# Side chains at the interface of a minibinder and a DUF4354 protein

Our target was a DUF4354 family protein from Pseudomonas.

Target sequence: MKNAMALTLAGLLAAPSLGFAAAPDAVMVFARQGDKGSVSVGDKHFRTQAFKVRLVNAAKSEISLKNSCLVAQSAAGQSFRLDTVDEELTADTLKPGASVEGDAIFASEDDAVYGASLVRLSDRCK

Starting minibinder sequence: MNKGNPKAMREATRIKDFLLSIVEILEGLLLKAHKDGKVSLKEAQKIAEQLDFIENGIQEIYQKIMRALS

Structure prediction before any mutation:
Amino acid sequence: MKNAMALTLAGLLAAPSLGFAAAPDAVMVFARQGDKGSVSVGDKHFRTQAFKVRLVNAAKSEISLKNSCLVAQSAAGQSFRLDTVDEELTADTLKPGASVEGDAIFASEDDAVYGASLVRLSDRCK
Amino acid sequence: MNKGNPKAMREATRIKDFLLSIVEILEGLLLKAHKDGKVSLKEAQKIAEQLDFIENGIQEIYQKIMRALS
């Protein structure tokens, strides 16, 4: 009985034929700067900036994270590509009210990534 | 001069922890305001980014102070 009432309300609030909302329109991102670093791959040297990232589905419906990607940005608006990410942040979906947290590491060839202060979800992942 | 200022370092840490706890409270209030329909997600995300800037600034200032006091 209690579960049936909850399902009925969810059905009235969310049309069953609607697809998932895009994650940038439904997921809040909190990001705390972590360690700065560097790594060498062959003759190339990269600087890295880690973030502890928390993604929160603030909507009342399940949200797909597929085709979404994390992007770090500086205050000046420069964007940096994700280098490495914890498995927790690679979930395909988030249930309503759910959150995931993990480390995400961004990189640049120079030290510009050390100025990264924000992490956003983007649907422009290419 | 005086090597290590442990009382000042403890106070700086206490102030840093207090300020970070306020940021955490504000994050929770922001999530609730959005869940209650009082702010849009776009507005909430802008505020979340400002809270991230504040948190990162608090930590940077704290580290500079701790180096000066050590």
């Amino acid at each position: 009985m209690k579960n049936a009432m909850a399902l009925t309300l969810a059905g009235l609030l969310a049309a069953p034929s609607l697809g998932f909302a895009a994650a940038p329109d439904a997921v809040m991102v909190f990001a705390r700067q972590g360690d700065k670093g560097s790594v060498s791959v062959g003759d190339k040297h990269f600087r890295t900036q880690a973030f502890k990232v928390r993604l929160v589905n603030a909507a009342k419906s399940e949200i797909s994270l597929k085709n979404s990607c994390l992007v770090a940005q500086s205050a000046a608006g420069q964007s940096f590509r994700l280098d490495t990410v914890d498995e927790e942040l690679t979930a395909d979906t988030l249930k309503p009210g759910a959150s995931v947290e993990g480390d995400a590491i961004f990189a640049s060839e120079d030290d510009a990534v050390y100025g990264a202060s924000l992490v956003r979800l983007s649907d422009r992942c290419k | 001069m005086n090597k290590g200022n442990p009382k000042a370092m403890r106070e700086a840490t206490r102030i840093k922890d207090f300020l970070l706890s306020i940021v955490e409270i504000l994050e929770g209030l922001l999530l609730k305001a959005h869940k209650d329909g009082k702010v849009s997600l776009k507005e909430a995300q802008k505020i979340a980014e400002q809270l991230d800037f504040i948190e990162n600034g608090i930590q940077e200032i704290y580290q500079k102070i701790m180096r000066a006091l050590s």

Every structure and every effect on binding described here was predicted by computation, and none was measured.

## The first helix

What was modeled first was binder Glu27 to Ile together with Leu30 to Val, and the pair appeared to impair binding. Glu27 had rested against target Phe30 and formed a salt bridge with target Arg54, while Leu30 only grazed target Met28. The mutant could not be placed reliably on the target. Losing the charge pair may have hurt, but we could not separate the two substitutions. The starting sequence remained our working design.

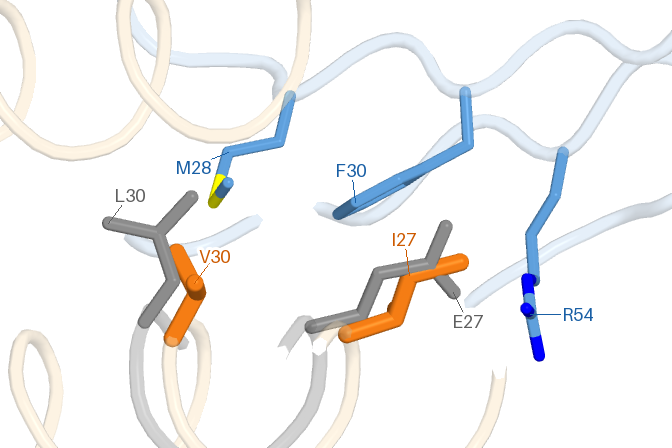
Binder Glu27 to Ile and Leu30 to Val, with old side chains in gray, new ones in orange, and target Met28, Phe30 and Arg54 in blue. Each close-up shows one of several predicted models, with close polar atoms joined by dashes; the text goes by what most predictions agree on, which may be fewer bonds.

When introduced into this binder, His34 to Phe was predicted to impair binding. The histidine had lain against Ala58 in a target loop, and with phenylalanine no trustworthy complex emerged. Both side chains are flat rings, so histidine's smaller size or polar nitrogens may have mattered.

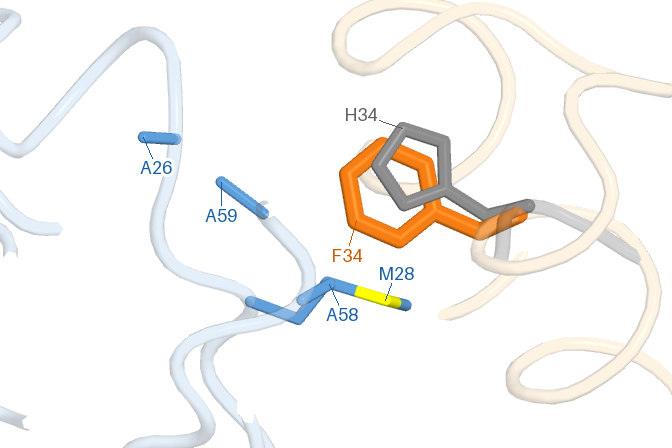
Binder His34 to Phe, laid onto the earlier pose near target Met28 and Ala58.

## The helices along the target's strands

Next came the binder mutant Gln45 to Val, and predicted binding diminished. From the second helix, the glutamine had made a hydrogen bond to the backbone of target Val29. The mutant's placement was uncertain, but a valine side chain cannot make that bond and was perhaps too short to offer much packing in exchange.

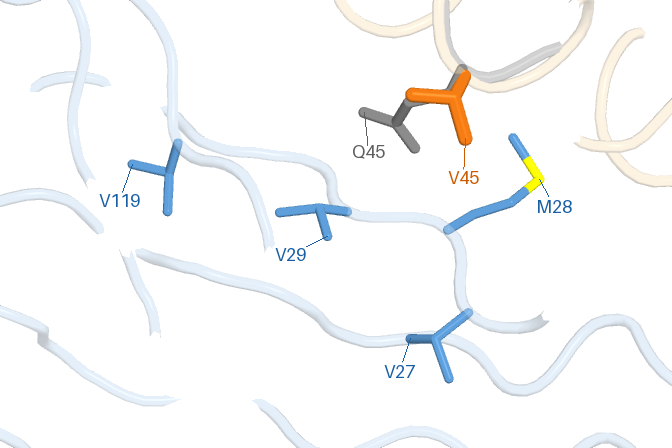
Binder Gln45 to Val, laid onto the earlier pose near target Val27, Met28 and Val29.

With Ala44 to Thr in place, the binder was expected to bind less well. The alanine's methyl group had sat against target Met28. No dependable arrangement was found for the mutant, so we could only infer that a branched, partly polar side chain fitted this spot poorly.

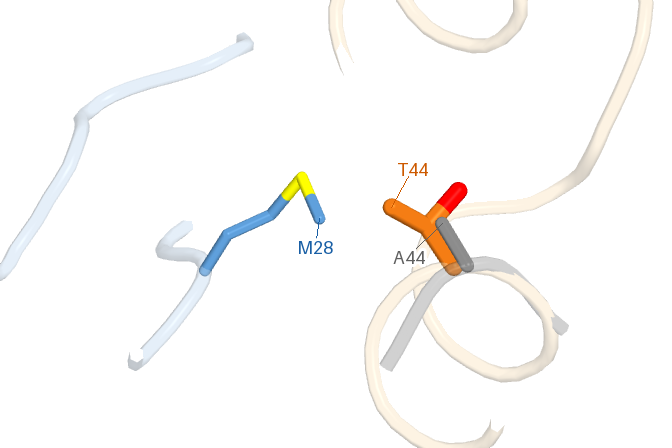
Binder Ala44 to Thr, laid onto the earlier pose beside target Met28.

The next model combined binder Leu31 to Ile with Gln45 to Trp, and predicted binding suffered. Leu31 had covered a hydrophobic patch made of target Met28, Phe30 and Val56, while Gln45 had bonded to the target backbone. Isoleucine branches closer to the main chain than leucine, and tryptophan is much bulkier than glutamine. Either could have spoiled the fit, and we had no reliable structure to consult.

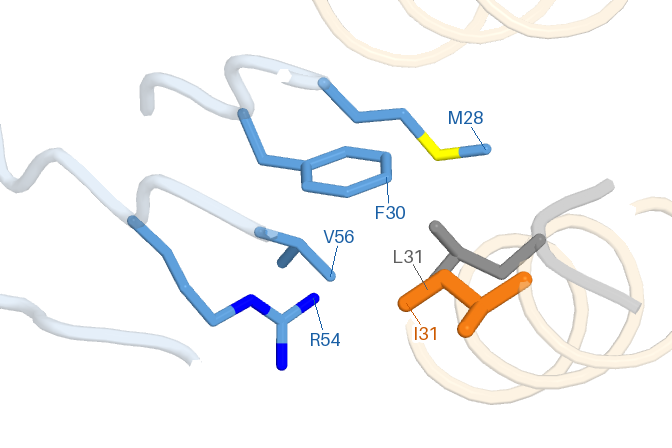
Binder Leu31 to Ile, with target Met28, Phe30 and Val56.

When introduced together, binder Glu49 to Ile and Asp52 to Trp impaired computed binding. Glu49 had touched target Leu118 and paired with target Arg120. Asp52 had lain against target Phe30 and Ala31, bonding to the backbone of the latter. Two polar interactions were therefore at stake, and the mutant's position could not be settled, which left the blame unassigned.

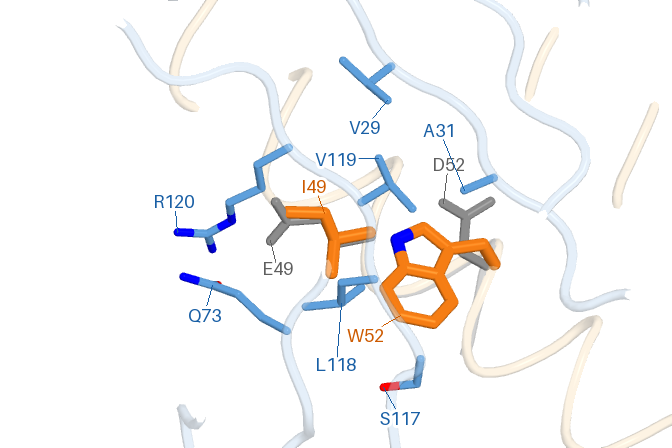
Binder Glu49 to Ile and Asp52 to Trp, laid onto the earlier pose near target Ala31, Leu118 and Arg120.

In the binder mutant Gln45 to Arg, predicted binding diminished. Arginine can donate hydrogen bonds, as the glutamine presumably did to target Val29, yet it gave no convincing complex. Its length or charge may have been unsuitable there. Our working design was still the starting sequence.

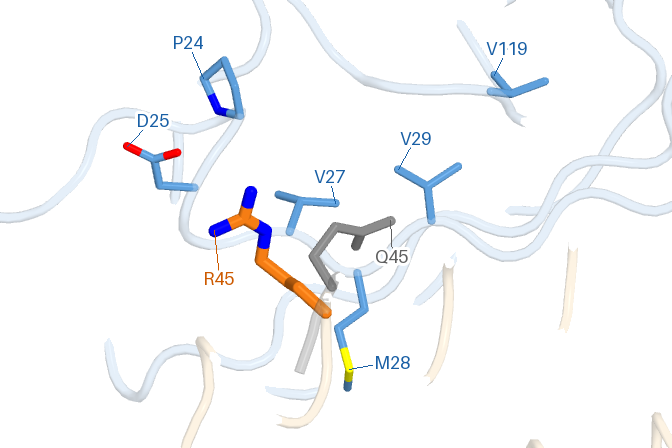
Binder Gln45 to Arg, with target Asp25, Val27 and Val29.

With Asp52 to Gln in place, the binder was predicted to bind far better. The aspartate had bonded to the backbone of target Ala31. Glutamine instead reached the backbones of target Val29 and Val119, kept the packing against Phe30 and Ala31, and added Leu118. Elsewhere, binder Glu24 gained a salt bridge with target Arg32, and binder Phe53 lost touch with target Ala75.

Why might so modest a change have mattered? Glutamine is one carbon longer and uncharged, and its amide can both donate and accept hydrogen bonds. It probably linked two target strands while avoiding the cost of burying a charge. This mutant became the working design.

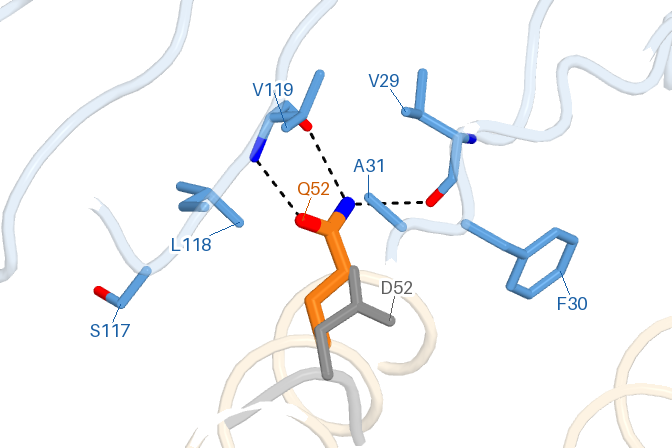
Binder Asp52 to Gln, with target Val29, Phe30, Ala31, Leu118 and Val119.

## The rim and the center

What was modeled next was binder Glu60 to Gln, and it appeared to leave binding about the same. The glutamate had only brushed target Gln33, and the glutamine made similarly faint contact with target Gln33, Tyr114 and Ala116. Neither seemed to contribute much in this setting, and the working design kept Glu60.

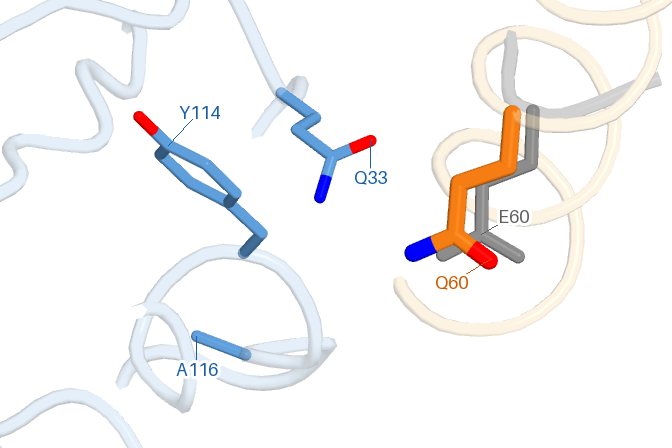
Binder Glu60 to Gln, with target Gln33, Tyr114 and Ala116.

When introduced into the working design, Glu27 to Phe severely impaired predicted binding. An aromatic ring might seem a natural neighbor for target Phe30, but the glutamate already lay against that residue while pairing with target Arg54. The mutant had no reliable placement, and the missing negative charge was a likely reason.

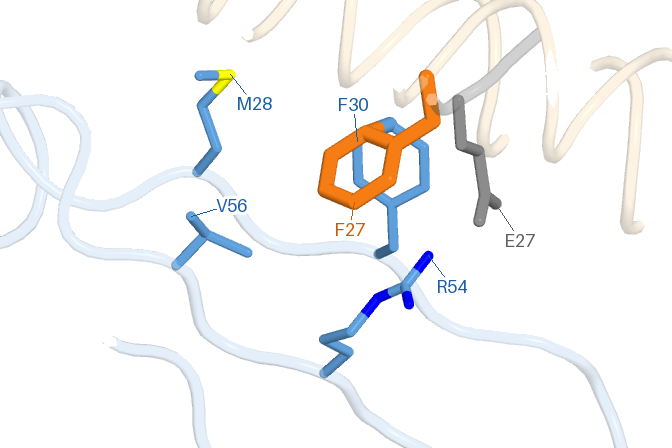
Binder Glu27 to Phe, with target Phe30 and Arg54.

Then came the binder mutant Gln52 to Trp, and computed binding fell sharply. No credible complex was obtained. A large indole could hardly have copied the glutamine's bonds to target Val29 and Val119, and it may also have crowded the site.

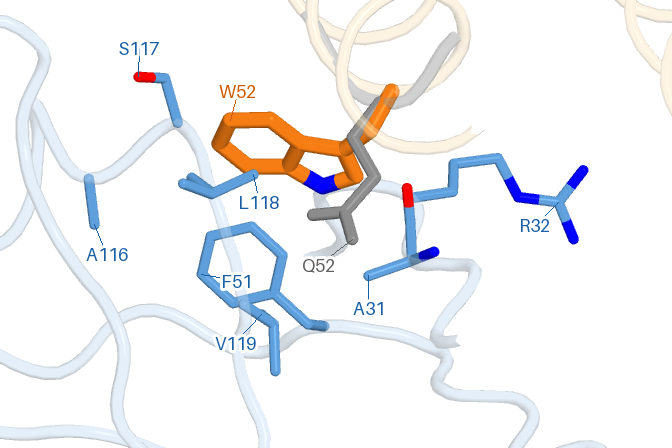
Binder Gln52 to Trp, laid onto the earlier pose near target Ala31, Leu118 and Val119.

## Along the second helix

With Leu41 to Gly in place, the binder was expected to bind worse. Leucine had nestled against target Ala26 and Met28, whereas glycine merely skimmed target Asp25. Binder Leu30 gained contact with target Met28, but binder Gln45 lost a bond that it had by then been making to the backbone of target Val27. Removing the side chain probably loosened this end of the interface.

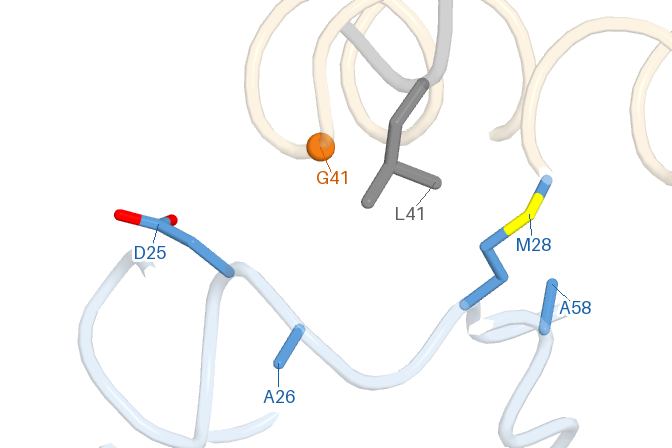
Binder Leu41 to Gly, with target Asp25, Ala26 and Met28.

The substitution modeled next was binder Glu55 to Gly, and it appeared to enhance binding. The glutamate had leaned on target Arg32 and formed a salt bridge with it. Glycine made no lasting target contact, although binder Glu60 gained a hydrogen bond to target Gln33. These contacts did not readily explain the gain, which was a reminder that a salt bridge need not be a net benefit. Gly55 joined Gln52 in the working design.

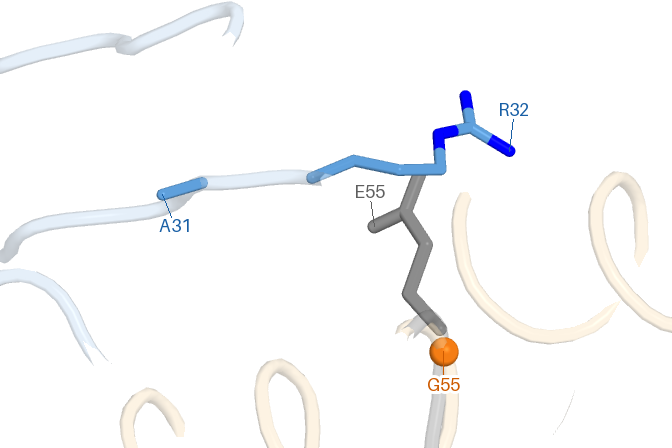
Binder Glu55 to Gly, with target Ala31 and Arg32.

When introduced into this binder, Leu41 to Tyr weakened predicted binding. The leucine was now resting on target Ala26. Tyrosine spread over target Asp25, Ala26, Val27, Met28 and Ala58, and bonded to the backbones of Ala26 and Val27. Meanwhile, binder Gln45 lost its bonds to the backbones of target Pro24 and Val27. The tyrosine may have won its contacts at its neighbor's expense, and Leu41 stayed.

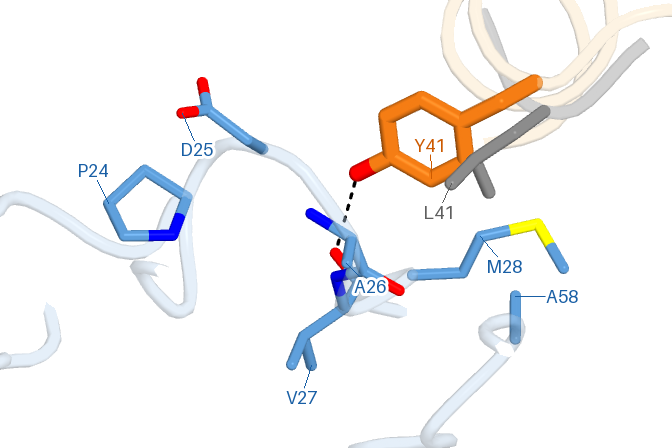
Binder Leu41 to Tyr, with target Pro24 through Met28 and Ala58.

## The target surface from Asp25 to Arg32

In the binder mutant carrying Glu24 to Asp and Gln45 to Ile, predicted binding was enhanced. The shorter Asp24 kept the salt bridge with target Arg32. Ile45 exchanged the glutamine's bonds to target Pro24 and Val27 for packing along target Asp25, Ala26, Val27 and Met28. Binder Glu27 also gained a salt bridge with target Arg32, while binder Glu49 lost its own with target Arg120.

Isoleucine may have reached a surface that valine could not, but valine had been tried in a different background, and neither of these substitutions was tested alone. Both went into the working design.

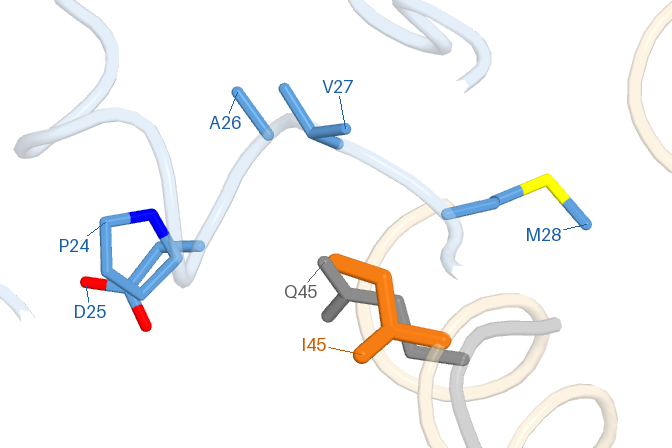
Binder Gln45 to Ile, with target Pro24 through Met28.

With Glu49 to Tyr and Gln52 to Arg in place, the binder was predicted to bind far worse. Glu49 had still been touching target Leu118, and Gln52 had been linking target Val29 and Val119. The mutant could not be positioned with any certainty. A long, charged arginine may have fitted badly between those backbones, though the tyrosine could also have contributed.

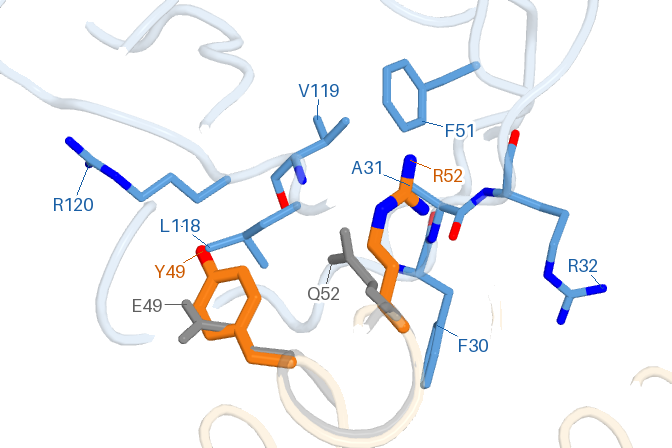
Binder Glu49 to Tyr and Gln52 to Arg, laid onto the earlier pose near target Phe30, Leu118, Val119 and Arg120.

Binder Gln52 to Phe was then modeled alone, and it appeared to impair binding greatly. Like tryptophan, it yielded no dependable complex. The glutamine's target neighbors Phe30, Ala31 and Leu118 were hydrophobic, but the site seemed also to need a partner for its backbone groups, which a phenyl ring could not supply.

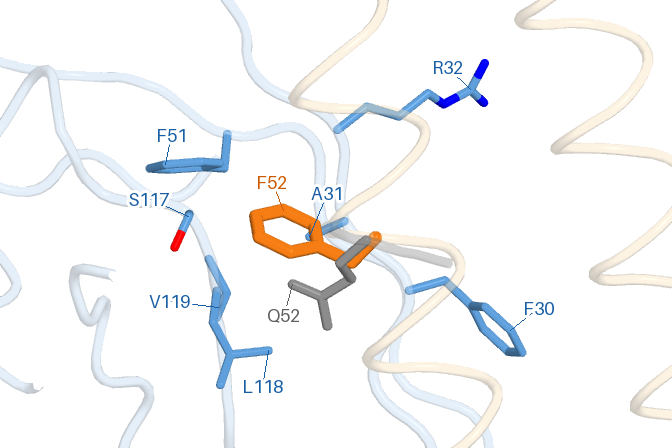
Binder Gln52 to Phe, with target Phe30, Ala31, Leu118 and Val119.

When introduced into the working design, Glu27 to Tyr reduced computed binding. Tyrosine kept the contact with target Phe30 but gave up the salt bridges with target Arg32 and Arg54, and binder Leu30 slipped off Phe30. Together with the isoleucine and phenylalanine mutants at this position, that suggested packing could not replace the charge.

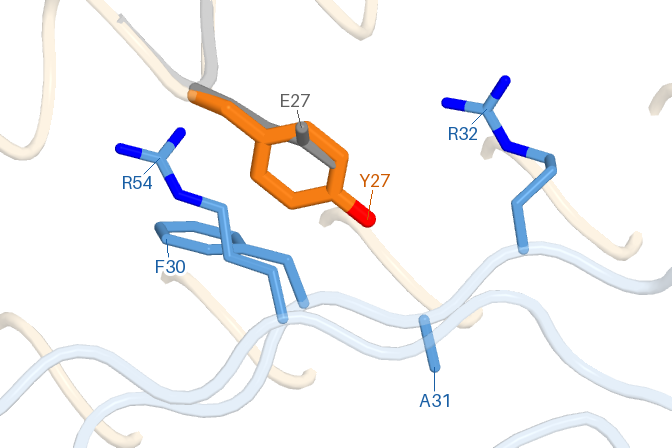
Binder Glu27 to Tyr, with target Phe30, Arg32 and Arg54.

In the binder mutant combining Asp24 to Gln with Ala48 to Trp, predicted binding dropped steeply. Gln24 lost the salt bridge with target Arg32 and found no stable partner. Trp48 kept the alanine's contacts with target Met28 and Phe30, adding packing and a backbone hydrogen bond at Val29. Binder Asn56 also gained a bond to the backbone of target Ala31.

However, binder Leu30 left target Met28 and Phe30, and binder Leu31 left target Val56. The tryptophan may have wedged the first helix away, though we could not separate that from the lost charge. Neither substitution was kept.

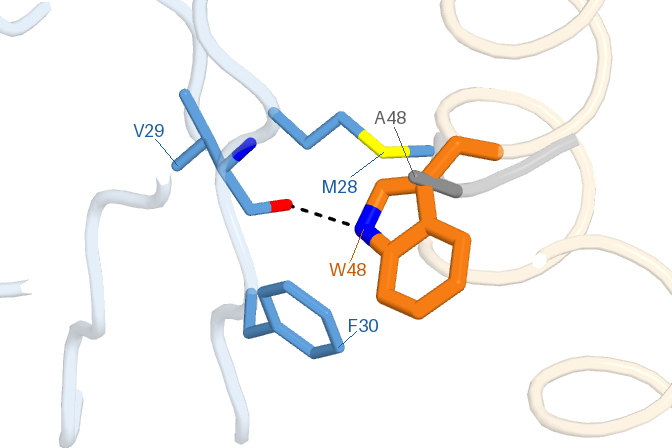
Binder Ala48 to Trp, with target Met28, Val29 and Phe30.

## The whole interface

The best design overall carried Glu24 to Asp, Gln45 to Ile, Asp52 to Gln and Glu55 to Gly. It was predicted to bind far better than the start, and its interface was modeled with confidence.

Final sequence: MNKGNPKAMREATRIKDFLLSIVDILEGLLLKAHKDGKVSLKEAIKIAEQLQFIGNGIQEIYQKIMRALS

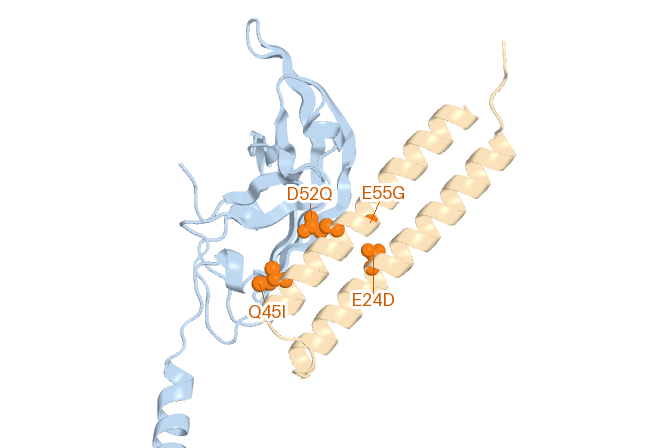
The final complex, with the target in pale blue, the binder in pale orange, and side chains that differ from the start as orange spheres.

So what did this target want? Most clearly, the predictions favored glutamine at binder position 52, where its neutral amide joined the backbones of target Val29 and Val119. Binder Asn56 and Gln59 continued that theme, both bonding to the backbone of target Gln33, with Asn56 also reaching target Ser117.

Around target Ala26, Met28 and Phe30, the favored design offered aliphatic side chains: leucines at binder positions 30, 31 and 41, isoleucine at 45, and small alanines at 44 and 48. On the flanks, binder His34 met target Ala58, and binder Glu49 and Phe53 lay against target Leu118. Facing target Arg32 and Arg54, the predictions favored an acid at binder position 27 and, less certainly, at 24, while the acid at 55 was dispensable.

The predictions argued against aromatic rings at binder positions 27 and 52, phenylalanine at 34, glycine or tyrosine at 41, and extra bulk at 44 and probably 48. Valine and arginine at 45 also fared poorly in the starting background. Large side chains that gained contacts while their neighbors lost them were not favored.